Minibinder variants against ribosome-binding factor A

The binder covers a surface of bacterial ribosome-binding factor A made up of an exposed strand edge, a neighboring helix near the N terminus, and the largely hydrophobic face of the long C-terminal helix. The 91-residue minibinder pairs a short strand with that edge and lays its first and third helices along the long helix. All structures and binding changes here come from computational prediction rather than measurement.

Target sequence: MSRRVQRLNHLFREELADIIRTELSDPRIGEIMSITRVDVSADLENADAYVSVLGDAEEKASTVAALTHAAPFLRRHLLDRIRIRRVPHLHFHLDETIEEAARVLELMRQVSRETKDS

Starting binder sequence: SNHRHVLKEEHTEAEKEKFRSDLISIFRDIKEILALPKSEQLAGFQRLRAKIERLKAQARGFQRLIFSALLKQLAKVIKKLDEQEKRRAAQ

The predicted pose of the binder on its target:
Amino acid sequence: MSRRVQRLNHLFREELADIIRTELSDPRIGEIMSITRVDVSADLENADAYVSVLGDAEEKASTVAALTHAAPFLRRHLLDRIRIRRVPHLHFHLDETIEEAARVLELMRQVSRETKDS
Amino acid sequence: SNHRHVLKEEHTEAEKEKFRSDLISIFRDIKEILALPKSEQLAGFQRLRAKIERLKAQARGFQRLIFSALLKQLAKVIKKLDEQEKRRAAQ
């Protein structure tokens, strides 16, 4: 991976997170998320952004769907912030690196609900 | 009230491995607590809360927010068990 692409990956990850935090108010986006990786293609036509979301499957799916819907808006803001001639088209994917946290959270929720099983 | 947290952090492989290991340990702790007599489960979850607070203090960025979310849910568990103990004692 070239140093130019590595710098773009880092910049896009940082700037996307800031833009999502400050400019996007879609309620489908989960309350706790992280942009964990951005991979900009060598031709700068496409970028894959990976997100970790703390939540159930519905919250994860709704977050990815909302970000995907907002991709043209996010791309426009990236152009303004990074000042490059070619801003790639954005593709959002779920990053499952926090699955262990999701399992812990669901087990705790189950404990909270078990009073009805008795 | 803006509760959305969007983080732009990279964690080292060692930090990711520790985080995964800590979460697996927490999951196991919960299963062990649930195997205790009901009268002992509240104290078990209170000890787990202290453990997660220590893990949160050592964590940074997104991992720290995850532990905060776990503590919030654990507080609900502890509150519910405390209420159950109070009802049982009142009978």
């Amino acid at each position: 991976m070239s140093r130019r692409v590595q710098r773009l990956n880092h910049l896009f990850r940082e700037e996307l997170a800031d833009i999502i935090r400050t400019e996007l108010s879609d309620p489908r986006i989960g309350e706790i998320m992280s942009i964990t990786r951005v991979d900009v293609s060598a031709d700068l036509e496409n970028a894959d952004a990976y997100v970790s979301v703390l939540g159930d499957a519905e919250e994860k799916a709704s977050t990815v769907a909302a970000l995907t819907h907002a991709a043209p808006f996010l791309r426009r803001h990236l152009l303004d912030r990074i000042r490059i001639r070619r801003v790639p088209h954005l593709h959002f994917h779920l990053d499952e690196t926090i699955e262990e946290a999701a399992r812990v959270l669901e087990l705790m929720r189950q404990v909270s609900r078990e009073t009805k099983d008795s | 009230s803006n509760h959305r947290h969007v983080l732009k952090e990279e964690h080292t492989e060692a930090e990711k491995e520790k985080f995964r290991s800590d979460l697996i340990s927490i999951f196991r702790d919960i299963k062990e607590i649930l195997a205790l007599p009901k009268s002992e489960q509240l104290a078990g979850f209170q000890r787990l809360r202290a453990k997660i607070e220590r893990l949160k203090a050592q964590a940074r960025g997104f991992q720290r927010l995850i532990f905060s979310a776990l503590l919030k849910q654990l507080a609900k568990v502890i509150k519910k068990l405390d209420e159950q103990e109070k009802r049982r004692a009142a009978q």

Each trial makes one or more swaps in the current lead, the best design so far, beginning with the starting binder.

1. If L23V were made, binding would probably be unchanged. In the binder's first helix, valine touches target E100 and A101 just as leucine does. A few contacts shift elsewhere, including the loss of one between binder I26 and target V104, and the starting design remains the current lead.

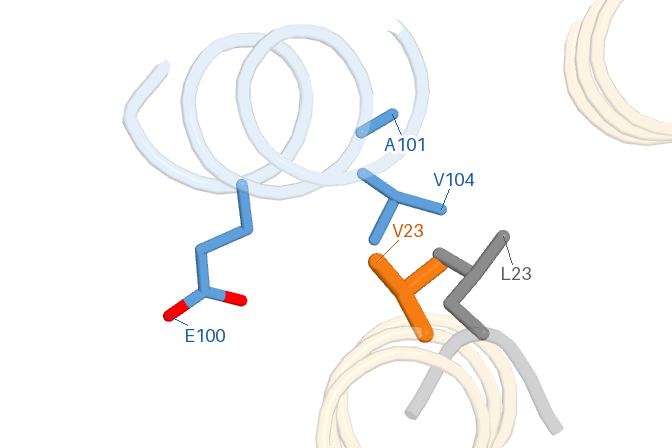
L23V beside target E100, A101 and V104, with the old side chain in gray, the new one in orange and target residues in blue. Each close-up shows one of several predicted models, with close polar atoms joined by dashes; a bond that most other predictions lack is treated as absent in the text.

2. Swapping in K8A and K80A is expected to give a stronger binder. On the binder's strand, A8 gives up lysine's salt bridge to target D18 and rests against R13 and E14. In the third helix, A80 trades a hydrogen bond to the backbone of target S112 for contact with T115 and K116. Neither swap can be credited alone, and both are carried forward.

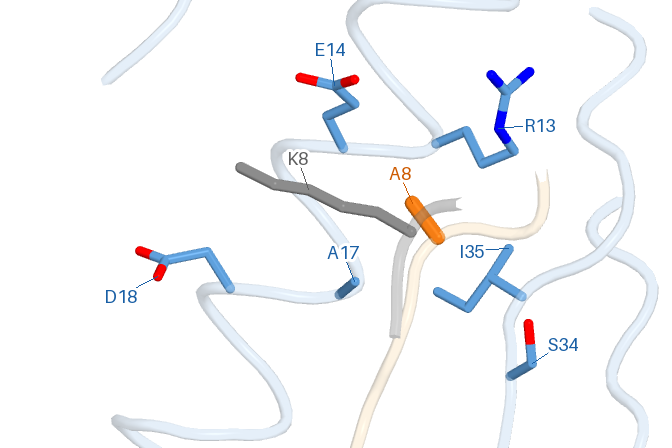
K8A with target R13, E14, A17 and D18.

3. All told, the K76E variant is predicted to bind no differently. Lysine in the third helix only grazes target S112, and glutamate grazes S112 and K116. The position seems too peripheral for a charge reversal to matter, and the current lead stands.

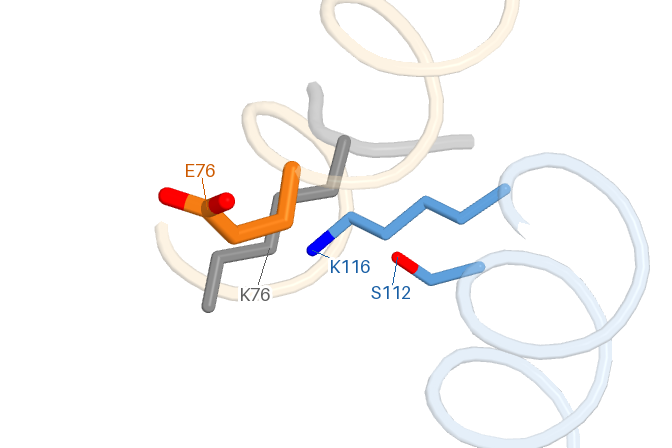
K76E with target S112 and K116.

4. With L81V, predicted binding holds steady against the current lead. Leucine, late in the third helix, leans on target T115, which the shorter valine hardly reaches. Binder F45 also loses touch with target V111. Neither contact appears to count for much, and the swap is dropped.

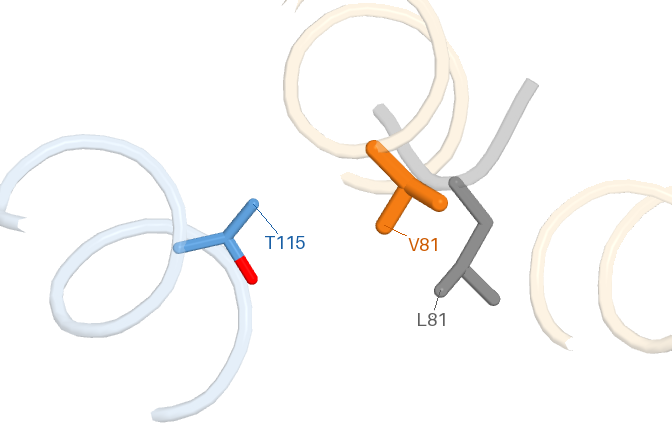
L81V with target T115.

5. Applied to this binder, R4N is predicted to be neutral. From the loop before the binder's strand, arginine hydrogen-bonds to the backbone of target L24 and D26 and lies against I29 and E31. Asparagine merely brushes the area. The contacts do not explain why this costs so little, and R4 stays.

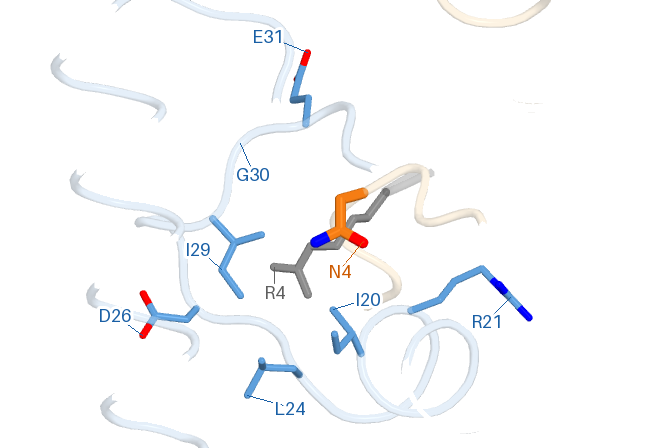
R4N with target L24, D26, I29 and E31.

6. As far as modelled binding goes, R20S is neutral. Arginine in the first helix forms a salt bridge with target E100, and serine offers the same residue a hydrogen bond. One polar contact may stand in for the other. The current lead is unchanged.

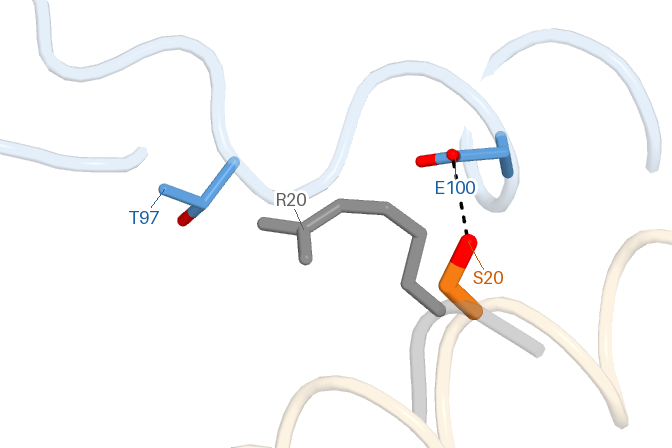
R20S with target T97 and E100.

7. If Q73W were made, binding would probably suffer. Glutamine in the third helix lies against target L105, M108 and R109, and tryptophan adds S112. However, binder I26, V77 and A80 lose contact with target V104, M108 and K116, respectively. The bulky ring may disturb the fit between the helices, and Q73 is retained.

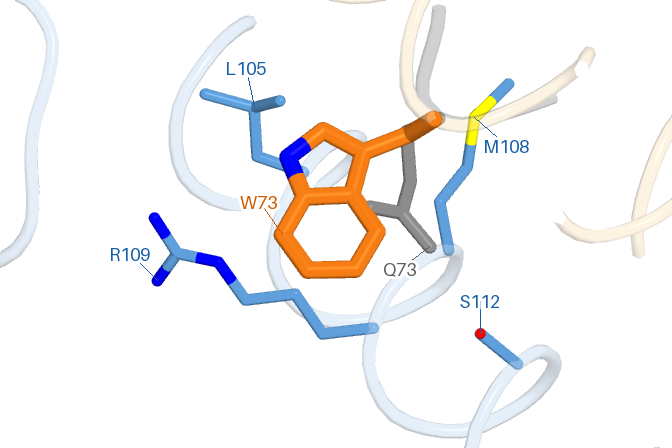
Q73W with target L105, M108, R109 and S112.

8. Swapping in V6M and A80N is expected to leave a weaker binder. Valine on the strand nestles among target A17, I20, R21 and M33. Methionine leaves I20 and R21 for S34 and I35, and binder L7 loses its backbone pairing with target M33. Binder N80 gains hydrogen bonds to target S112 and T115. The disturbed strand is a plausible cause, but the swaps are not tested apart. Both are dropped.

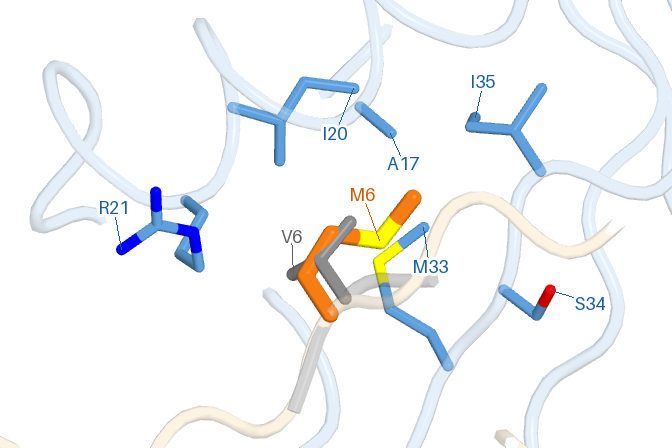
V6M with target A17, I20, R21, M33, S34 and I35.

9. All told, the F62D variant is computed to bind about as well as the current lead. Phenylalanine in the third helix covers target I32, M33, S34, S52 and I98, whereas aspartate only hydrogen-bonds to S34. Binder E10 gains contact with target R13. Losing so much nonpolar packing is usually costly, and the contacts leave this tolerance unexplained. F62 stays.

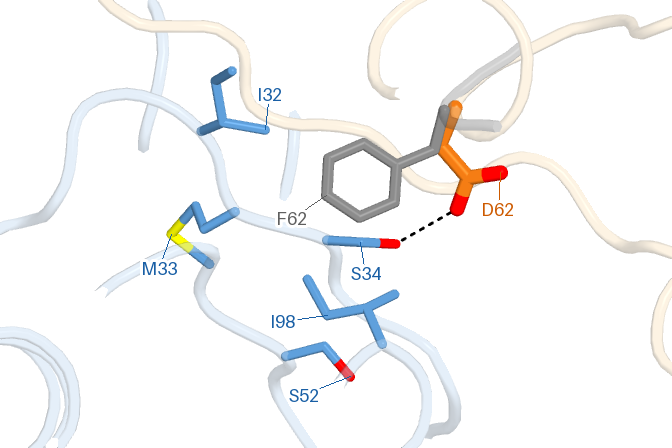
F62D with target I32, M33, S34, S52 and I98.

10. With H5R, predicted binding stays level. Histidine's contact with target I32 goes, but the binder's strand still pairs with target E31 and M33. Those hydrogen bonds join backbone to backbone, which probably makes the side chain less important. The swap is not kept.

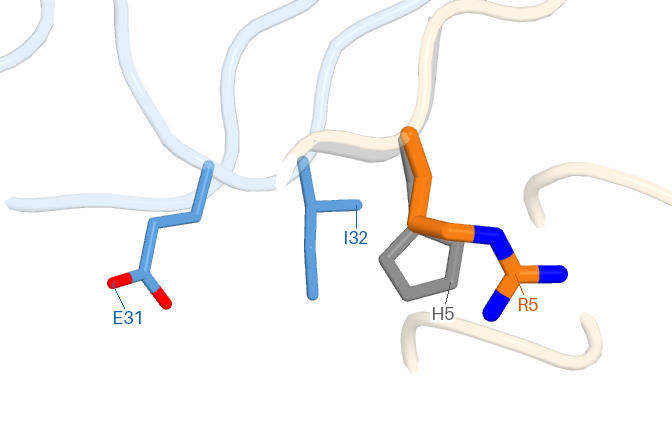
H5R with target E31 and I32.

11. Applied to this binder, E9T is predicted to be beneficial. Glutamate, in the loop after the strand, hydrogen-bonds with target R13, S34 and I35 and touches T36. Threonine has just a hydrogen bond from its backbone to S34, while binder L65 comes into contact with target I32. A shorter, uncharged residue may sit more easily here, though the contacts give no clear reason. T9 joins the current lead.

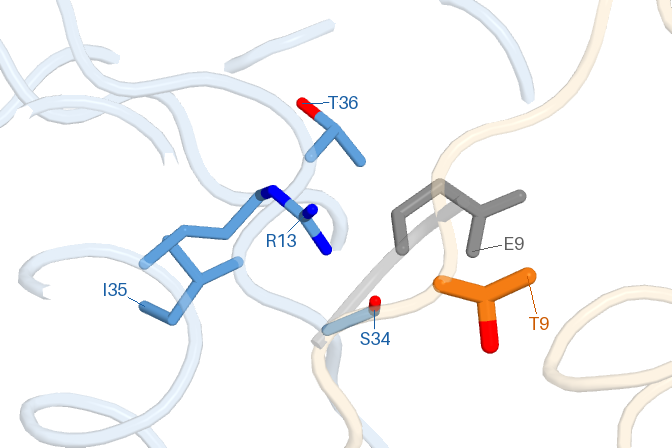
E9T with target R13, S34, I35 and T36.

12. As far as predicted binding goes, A69V is strongly beneficial. Alanine in the third helix scarcely reaches target I32, L54 and L105, while valine sits snugly against them. Its extra methyl groups likely fill a hydrophobic gap where the target's sheet meets its long helix. Binder L7, F19 and L23 also gain packing against target S34, A101 and V104, respectively. V69 is carried forward.

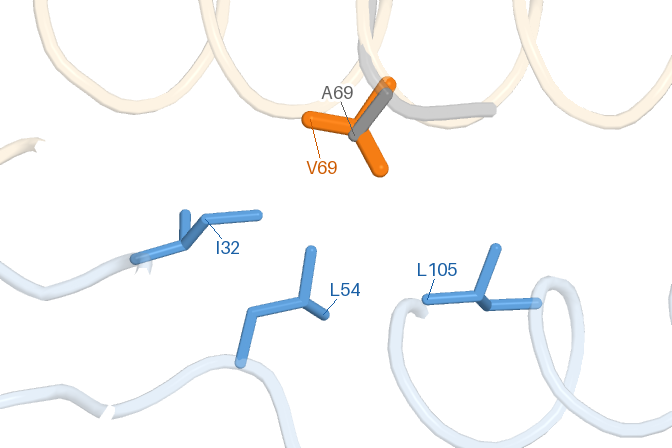
A69V with target I32, L54 and L105.

13. If L23S were made, binding would probably improve. Serine keeps leucine's contacts with target E100 and A101 and gives up V104. No new contact accounts for the gain, but a small side chain may let the first helix settle more comfortably. Valine, neutral on the starting design, may not be small enough. This variant becomes the current lead.

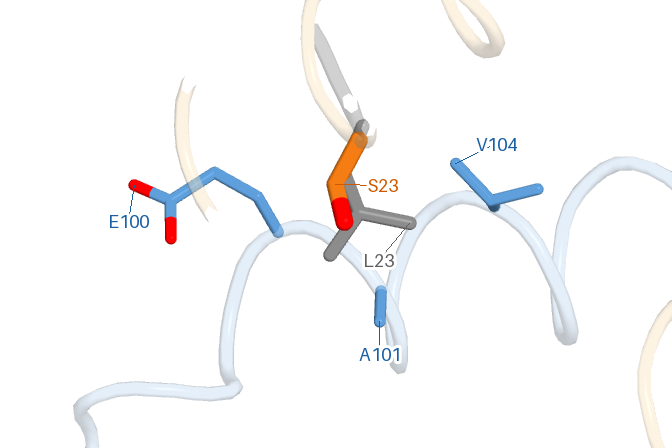
L23S with target E100, A101 and V104.

14. Swapping in T9S is expected to leave an equally good binder. Serine keeps the hydrogen bond to target S34 and adds backbone pairing with I35. Either small hydroxyl-bearing residue seems to suit this loop, and T9 stays.

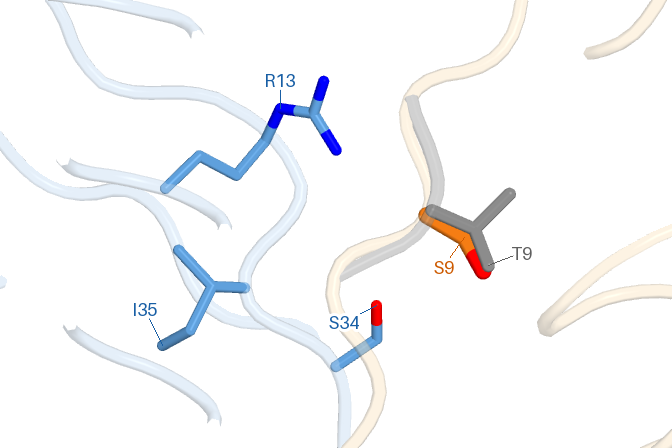
T9S with target R13, S34 and I35.

15. All told, the variant with I66N and R87Q is predicted to bind far more weakly. In the current lead's third helix, I66 rests against target L54 and I98, and R87 hydrogen-bonds to the backbone of target S118. The variant cannot be placed reliably on the target, so its contacts are unknown. A polar amide in a hydrophobic patch is the likelier culprit, although neither swap is tested alone. Both are dropped.

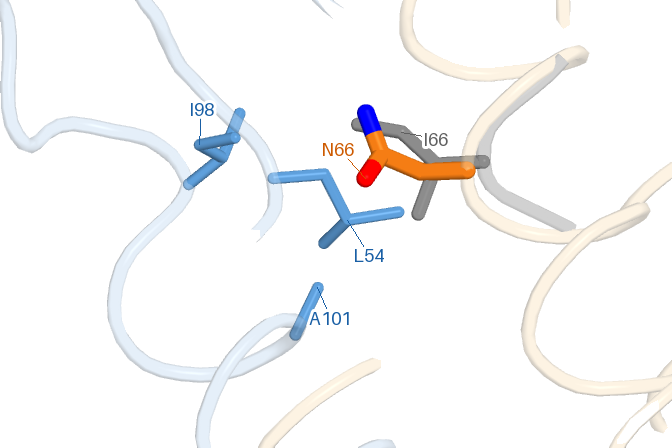
I66N with target L54 and I98, with the variant laid onto the earlier design's pose.

16. With S23A, modelled binding holds steady against the current lead. Alanine touches target E100 and A101 as serine does, though binder K31 loses contact with target L107. The tie suggests that small size matters more here than the hydroxyl group. S23 stays.

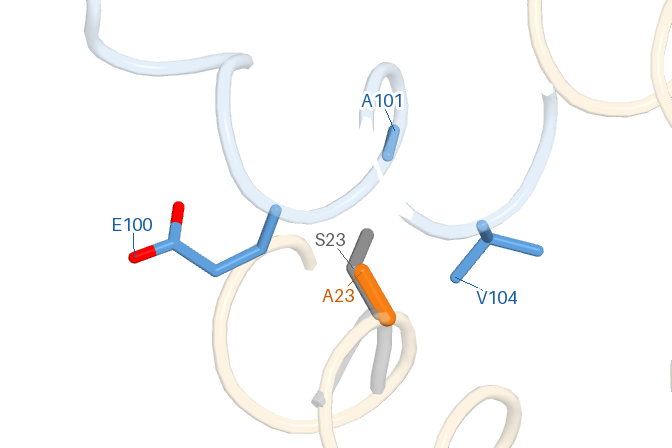
S23A with target E100, A101 and V104.

The best design overall is the one from trial 13, carrying K8A, E9T, L23S, A69V and K80A. Its predicted binding is far better than that of the starting design, and its interface is modelled with confidence.

Final binder sequence: SNHRHVLATEHTEAEKEKFRSDSISIFRDIKEILALPKSEQLAGFQRLRAKIERLKAQARGFQRLIFSVLLKQLAKVIKALDEQEKRRAAQ

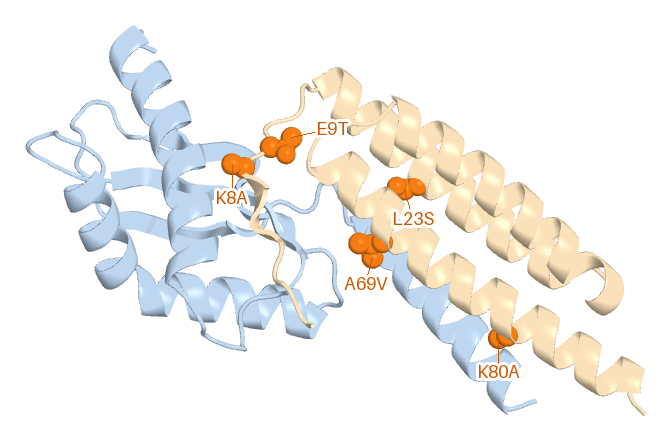
The whole final complex, with the target in pale blue, the binder in pale orange and the side chains that differ from the start as orange spheres.

The predictions favor a binder that fills the hydrophobic patch formed by target I32, L54, I98 and L105. Valine at binder position 69 has the clearest support, with I66 alongside it. Binder F27, I30, L70, L74 and V77 continue the nonpolar contact along the target's long helix, although no trial varies them. At the strand edge, binder positions 5 and 7 supply backbone pairing with target E31, M33 and I35, and a compact V6 tucks in between.

Elsewhere on the binder, the predictions favor small residues: serine or alanine at 23, threonine or serine at 9, and alanines at 8 and 80 when introduced together. Positions 4, 5, 20, 62, 76 and 81 each tolerate the one swap tried. The changes to avoid are a bulky ring at 73, methionine at 6 combined with asparagine at 80, and above all a polar asparagine at 66 combined with glutamine at 87.